The target is a GIY-YIG domain-containing protein from Archaeoglobales.

Target sequence: MVKGRSYILVLKLDRESIVEVGALGKIVFKPGYYLYVGSAKVGVSRICRHFRREKKLKWHIDYLSVVAEPLHAYLFHREECDVAAMLAERFECIPRFGCSDCLCRSHLFYSAKLPTFHAPILRPEDCR

Starting nanobody (both chains numbered sequentially): EVQLVESGGGLVQAGGSLRLSCVASGITISNLFLAWYRQPPGNERDWVATIFNEQIFYADSVKGRFTVSRDNAKNTLYLQMNSLEPEDTATYYCWDFNNNIWGQGTLVTVSS

Predicted complex (target, then binder):
Amino acid sequence: MVKGRSYILVLKLDRESIVEVGALGKIVFKPGYYLYVGSAKVGVSRICRHFRREKKLKWHIDYLSVVAEPLHAYLFHREECDVAAMLAERFECIPRFGCSDCLCRSHLFYSAKLPTFHAPILRPEDCR
Amino acid sequence: EVQLVESGGGLVQAGGSLRLSCVASGITISNLFLAWYRQPPGNERDWVATIFNEQIFYADSVKGRFTVSRDNAKNTLYLQMNSLEPEDTATYYCWDFNNNIWGQGTLVTVSS
Repeated sequence: MVKGRSYILVLKLDRESIVEVGALGKIVFKPGYYLYVGSAKVGVSRICRHFRREKKLKWHIDYLSVVAEPLHAYLFHREECDVAAMLAERFECIPRFGCSDCLCRSHLFYSAKLPTFHAPILRPEDCR
Repeated sequence: EVQLVESGGGLVQAGGSLRLSCVASGITISNLFLAWYRQPPGNERDWVATIFNEQIFYADSVKGRFTVSRDNAKNTLYLQMNSLEPEDTATYYCWDFNNNIWGQGTLVTVSS
């Protein structure tokens, strides 16, 4: 029935930024909203860490989250790649971002407008 | 060993009310991210409401009609459903996001 837990982290980027993202090199990120798909294997704690400003830069999303403000996350009872496939139908992607361990084209997507989803939501203030 | 058990479902006329319970065992629910979902016949599970810490969120389709509450002393999550409509007919599930555990569900049938 239910195989995994995943989330969409929504981030806002107020100004164009050039970010070096590991082996992907330098990427120019235009202003707007970014949708990052991650695995929630450890529950809400992984998601809440994204809302903290003090963190070490380990993963692709860590580099983006330094310049973009995490707004909130939507939670899903679906596999990470299934959620990424759903987003790929609606949004343009940043190729190969966050998907070195899978066959997805990307786990990071762009929207000019703030997207919403019919799903449970987790906000920074909920994490304390 | 961690279990969630829903109860309180049944047949009710449109406009009626039901209160569902989700009793947890093997874990304390006070700090969990908990949700109610429902699965209409022949459809996928659909999000209804969420409670985490002191924050409660509802799907637009149930706002104003459904109320979530939690009784930590009884380790129980509740869903009070008022002004029921036939489209609320579904099997209702509680979900513990932190441990990825679902209950077995309780069937609610709303007749016109």

All structures and mutation effects below are inferred by computation rather than measured.

F97D changes a CDR3 phenylalanine that lies against target Arg5, Ala40, Gly43, Val44, Ile47 and Leu75 and hydrogen-bonds to Arg5 through its backbone. This variant is predicted to underperform the starting design by a wide margin. No reliable binding pose emerges. A small, charged side chain is probably a poor substitute for a ring in this largely nonpolar pocket.

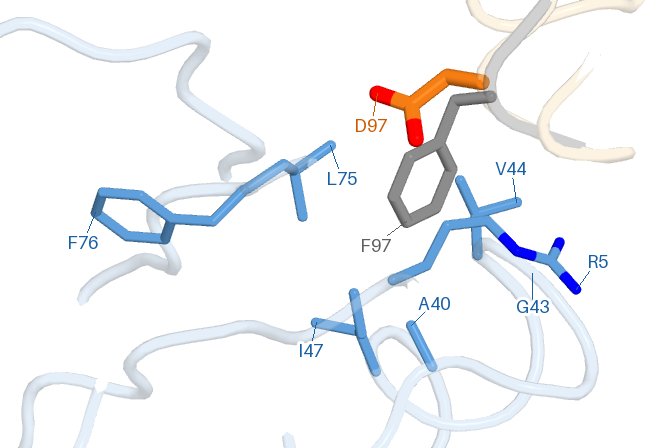
F97D laid onto the earlier pose near target Arg5, Val44 and Leu75, with the old side chain gray, the new one orange and target residues blue. Only one of the repeated predictions is pictured each time, with dashes for its possible hydrogen bonds; some don't hold up in repeat predictions, and the text doesn't count them.

F57Y adds a hydroxyl to a CDR2 ring that rests on target Ile121 and Arg123. The mutation yields a tighter predicted binder and becomes the current lead. Tyr57 keeps both contacts and also hydrogen-bonds to target Asp126, which likely outweighs the loss of binder Gln55's hydrogen bond to target Arg123.

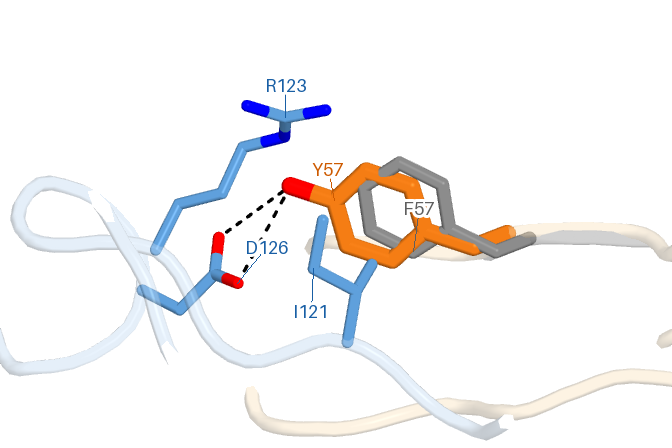
F57Y with target Ile121, Arg123 and Asp126.

Y57G/N98Q removes that tyrosine's side chain and lengthens CDR3 Asn98, whose backbone bonds to target Arg5. The predicted verdict is that the pair destabilizes binding. Gln98 keeps the backbone bond, but Gly57 has no stable contact, and binder Asp46 loses target His118. The missing ring is the likelier cause, though neither mutation is tested alone.

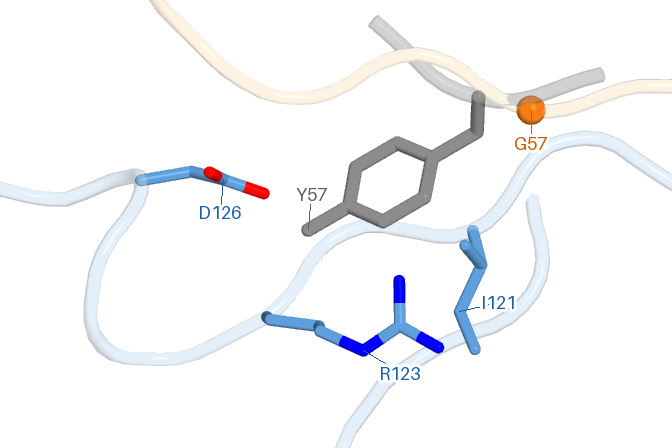
Y57G with target Ile121, Arg123 and Asp126.

F97I puts a branched aliphatic residue in place of the ring touching target Arg5, Ala40, Gly43, Val44 and Leu75. Set against the current lead, its predicted binding is far inferior. Ile97 retains the backbone bond to Arg5 but otherwise meets only Leu75 and Pro120. Binder Asp46 and Trp47 also lose their hydrogen bonds to target His118. Hydrophobicity alone seems insufficient for this pocket.

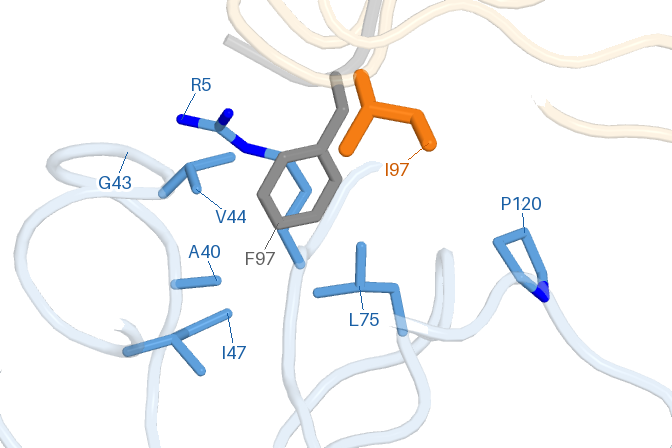
F97I with target Arg5, Val44, Leu75 and Pro120.

N99E introduces a negative charge at a CDR3 position that only grazes target Arg5. For this variant, predicted binding strength holds steady, and the lead is kept. Glu99 still just brushes Arg5, with no salt bridge. Binder Phe97 gains a contact with target Ile47 and binder Asn98 bonds to the backbone of target Val44, without evident benefit.

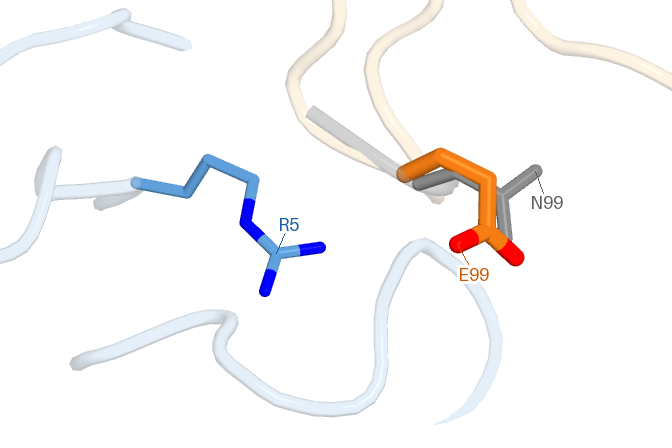
N99E with target Arg5.

T50I enlarges a CDR2 threonine that sits against target Pro120. Predicted affinity turns out much lower. Ile50 still touches Pro120, but binder Phe33 and Tyr37 no longer do, and binder Trp47 loses its backbone bond to target His118. The extra bulk may push the proline away from the aromatic residues around it.

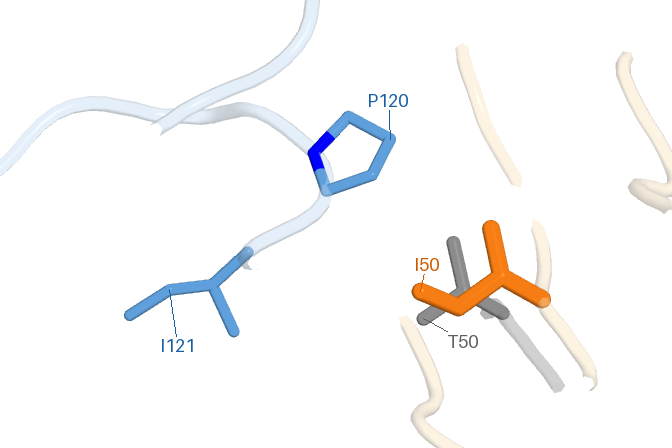
T50I with target Pro120 and Ile121.

T50F places an aromatic ring at the same contact with target Pro120. The nanobody carrying it is predicted to fall far short of the current lead. Phe50 reaches both Pro120 and Ile121, yet three binder residues lose target partners: Phe33 loses Leu122, Tyr57 its packing against Asp126, and Asn100 its bond to the Lys3 backbone. Both replacements suggest limited room here, although both also remove threonine's hydroxyl.

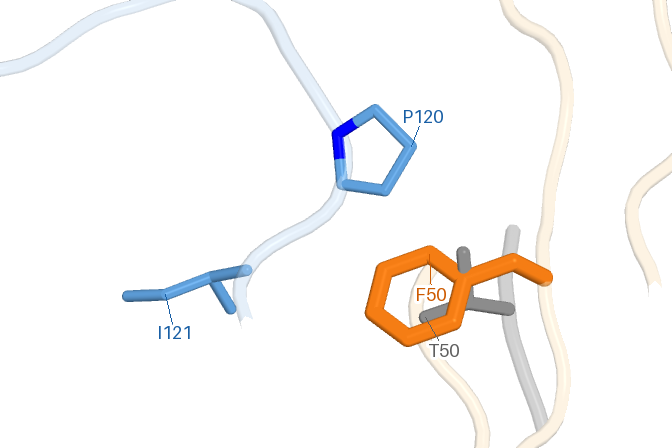
T50F with target Pro120 and Ile121.

F33S/F52M replaces two rings. CDR1 Phe33 contacts target Val44, Leu75, Pro120 and Leu122, while CDR2 Phe52 contacts Val44, Leu122 and Asp126. Together the mutations yield a looser predicted binder. Ser33 makes no lasting contact, and Met52 trades Val44 for Leu75. Binder Phe97 and Asn98 pick up contacts, but these apparently cannot replace the lost hydrophobic cover. The two mutations' effects cannot be separated.

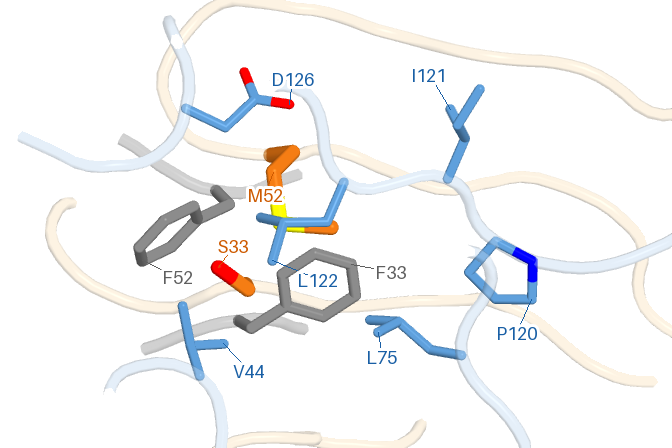
F33S/F52M with target Val44, Leu75, Pro120, Leu122 and Asp126.

N99Q lengthens the asparagine that skims target Arg5 by one methylene. The computed verdict is neutral for binding, so it is not carried forward. Gln99 remains marginal to the interface, and neighbouring Phe97 and Asn98 gain the same contacts as with N99E. This side chain probably contributes little.

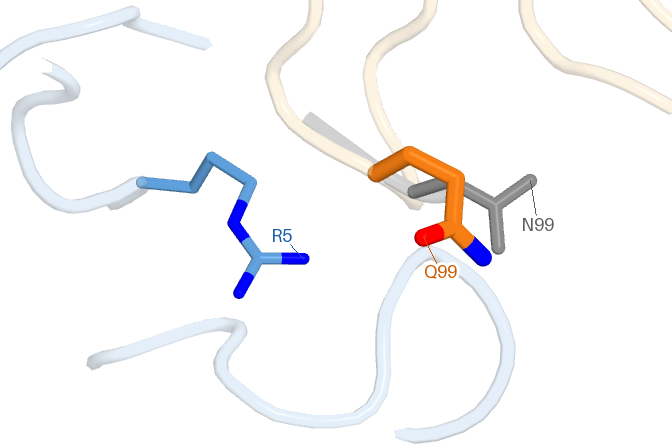
N99Q with target Arg5.

N99W swaps the same lightly touching asparagine for the largest aromatic residue. Compared with the current lead, its modelled binding is inferior. Trp99 brushes target Val2 instead of Arg5, and binder Phe97 and Asn98 again gain their extra contacts. The contacts do not explain the drop.

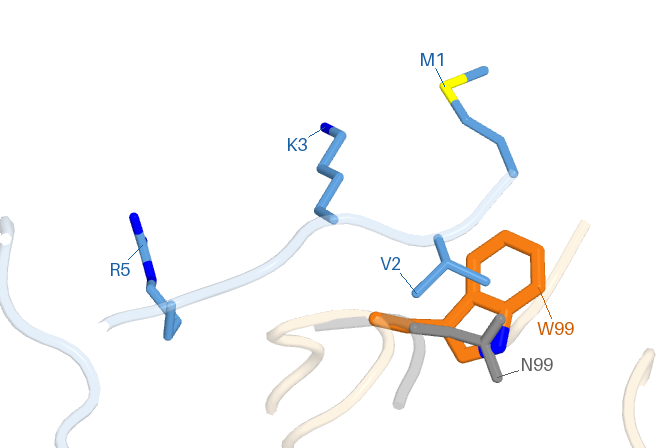
N99W with target Met1, Val2, Lys3 and Arg5.

F52W/F97L enlarges the ring lying on target Val44, Leu122 and Asp126 and puts leucine into the pocket between target Arg5 and Leu75. Predicted binding strength shrinks sharply. Trp52 keeps its partners, but Leu97 holds only Val44, Leu75 and the backbone bond to Arg5, and binder Phe33 loses target Leu122. An underfilled pocket would fit the F97I result, though Trp52 may also crowd Phe33.

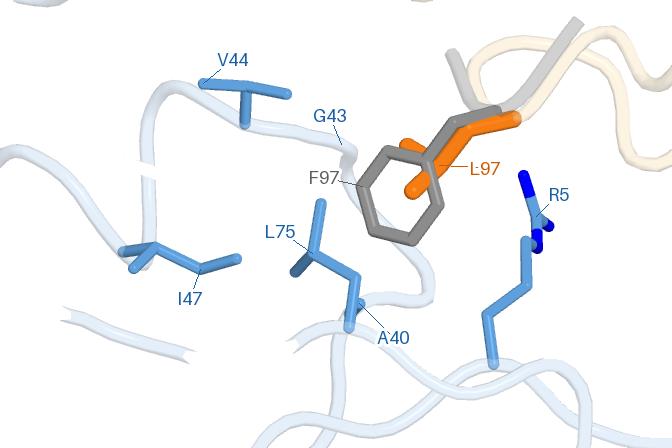
F97L, from the F52W/F97L variant, with target Arg5, Ala40, Val44 and Leu75.

N100A trims a CDR3 asparagine that bonds to the backbone of target Lys3 and leans on Arg5. Predicted affinity comes out essentially unchanged, and Asn100 stays. Ala100 still touches Arg5. The Lys3 bond disappears, as does binder Phe97's backbone bond to Arg5, while binder Trp95 gains target Phe76. The asparagine's amide therefore looks dispensable.

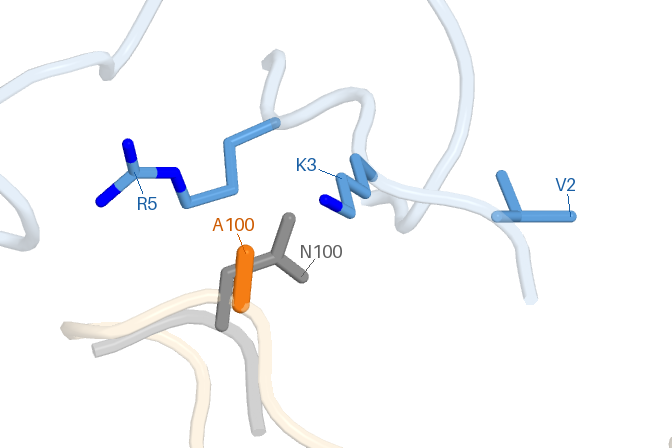
N100A with target Val2, Lys3 and Arg5.

F97W offers a larger ring to the pocket formed by target Arg5, Ala40, Gly43, Val44 and Leu75. This nanobody is expected to bind less well than the current lead. Trp97 keeps all of phenylalanine's contacts and adds Ser6, so lost contacts are not the explanation. The indole may simply fit less comfortably.

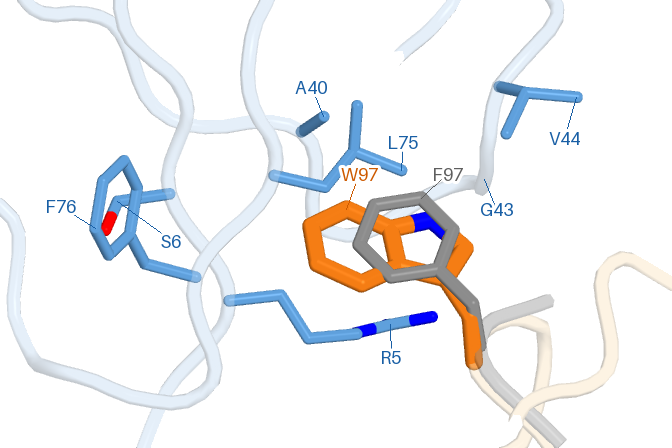
F97W with target Arg5, Ser6, Ala40, Gly43, Val44 and Leu75.

F52Q exchanges the ring on target Val44, Leu122 and Asp126 for a polar amide. It yields a weaker binder in the prediction. Gln52 hydrogen-bonds to the Asp126 backbone but leaves Val44 and Leu122, and binder Tyr57 loses its packing against Asp126. The new bond seems a poor trade for covering two nonpolar side chains.

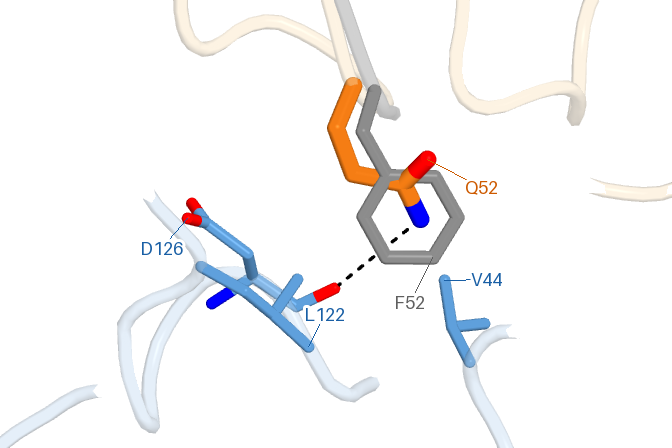
F52Q with target Val44, Leu122 and Asp126.

N99R brings a positive charge to the position at the fringe of target Arg5. The predicted effect on binding is neutral, leaving the lead as it is. Arg99 makes only glancing contact. The familiar gains at binder Phe97 and Asn98 return, along with a salt bridge from binder Glu54 to target Arg128. Since glutamate and arginine fare alike, charge at position 99 appears to matter little.

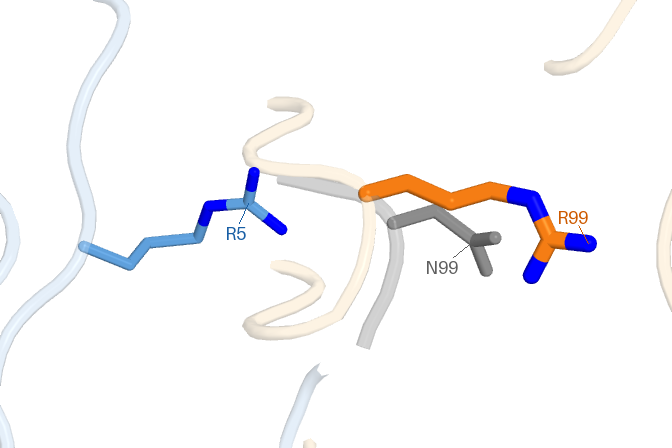
N99R with target Arg5.

N53D alters a CDR2 asparagine that hydrogen-bonds to the backbone of target Asp126. Against the current lead, its computed binding is far inferior. Asp53 has no persistent target contact. The size is nearly the same, but aspartate cannot donate a hydrogen bond as the amide can, and its charge is probably unwelcome near target Glu125 and Asp126.

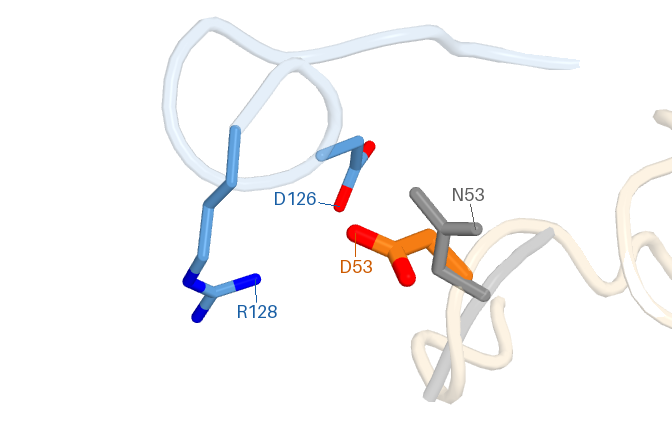
N53D with target Asp126 and Arg128.

F33R/F97L replaces both the ring touching target Val44, Leu75, Pro120 and Leu122 and the ring in the pocket beside target Arg5. Expected binding strength falls steeply. The complex has no trustworthy pose from which to read new contacts. Putting a charge on a hydrophobic patch while shrinking the pocket residue is plausibly costly, but neither mutation can be blamed alone.

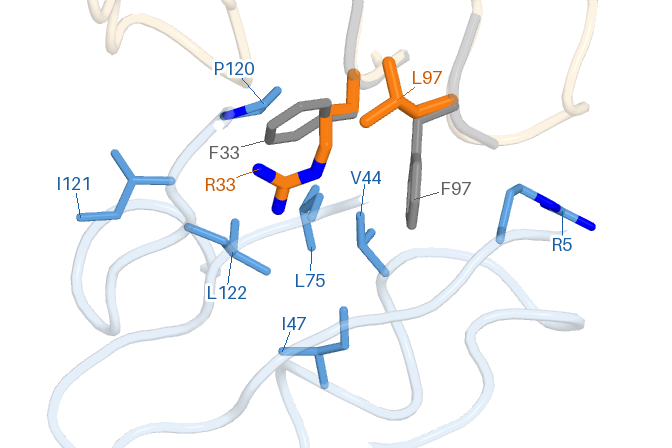
F33R/F97L laid onto the earlier pose near target Arg5, Val44, Leu75, Pro120 and Leu122.

F97V substitutes a small branched side chain for the ring spanning target Arg5, Ala40, Gly43, Val44 and Leu75. Modelled affinity turns out lower. Val97 only skims Leu75, and binder Asn100 loses its bond to the target Lys3 backbone. The pocket is probably left mostly empty, though the contacts do not explain why valine costs less than isoleucine.

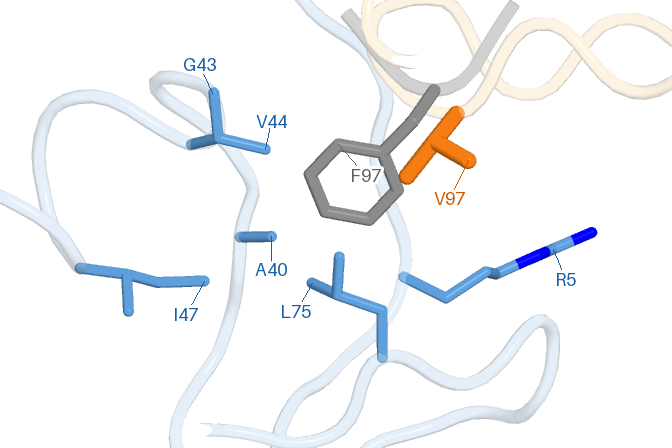
F97V with target Arg5, Ala40, Val44 and Leu75.

Q55N/W95T shortens CDR2 Gln55, which rests against target Asp126, and replaces CDR3 Trp95, which lies on target His77. The nanobody carrying both is predicted to outperform the current lead and takes its place. Asn55 adds a hydrogen bond to Asp126, while Thr95 hardly reaches His77. Binder Phe97 now touches His77 instead of Gly43, and binder Asn98 contacts Gly43 and bonds to the Val44 backbone. Binder Asn100 loses its Lys3 bond. The gain could come from the new bond to Asp126, the rearranged CDR3 contacts, or both.

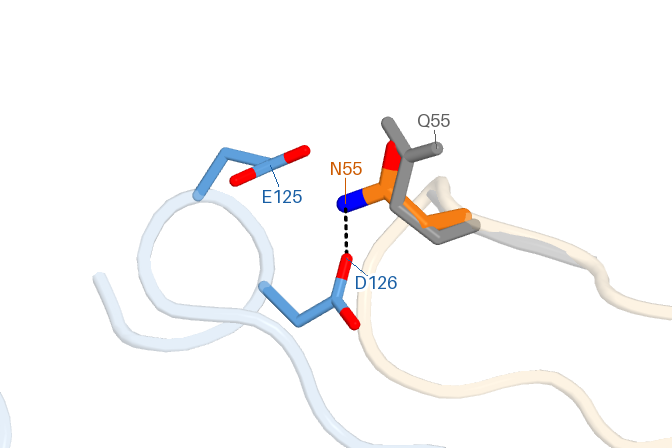
Q55N, from the Q55N/W95T variant, with target Glu125 and Asp126.

The best design overall is F57Y/Q55N/W95T, with a confidently modelled interface and far better predicted binding than the start.

Final sequence: EVQLVESGGGLVQAGGSLRLSCVASGITISNLFLAWYRQPPGNERDWVATIFNENIYYADSVKGRFTVSRDNAKNTLYLQMNSLEPEDTATYYCTDFNNNIWGQGTLVTVSS

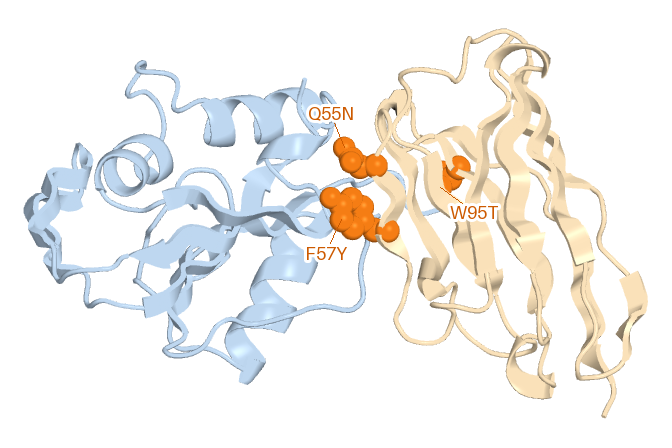
The final complex, with the target pale blue, the binder pale orange and side chains that differ from the start as orange spheres.

For this target, the predictions favor a well-fitted aromatic core. Binder position 97 does best as phenylalanine, filling the pocket at target Arg5, Ala40, Val44 and Leu75; every smaller, larger or charged replacement tried does worse. Binder Phe33 and Phe52 cover the adjoining patch around target Val44 and Leu122, although Phe33 is only ever changed alongside another residue. Threonine suits position 50, leaving room for binder Phe33, Tyr37 and Trp47 around target Pro120. Framework Asp46 and Trp47 also engage target His118, but are not themselves tested.

Around target Asp126, the predictions favor neutral hydrogen-bond donors: Tyr57, Asn53 and, with the caveat that it arrives together with Thr95, Asn55. Position 99 tolerates polar residues of either charge, and position 100 accepts alanine. The changes to avoid are aspartate at 53 or 97, added bulk at 50, tryptophan at 99, and giving up the hydrophobic contacts at 52 for a hydrogen bond.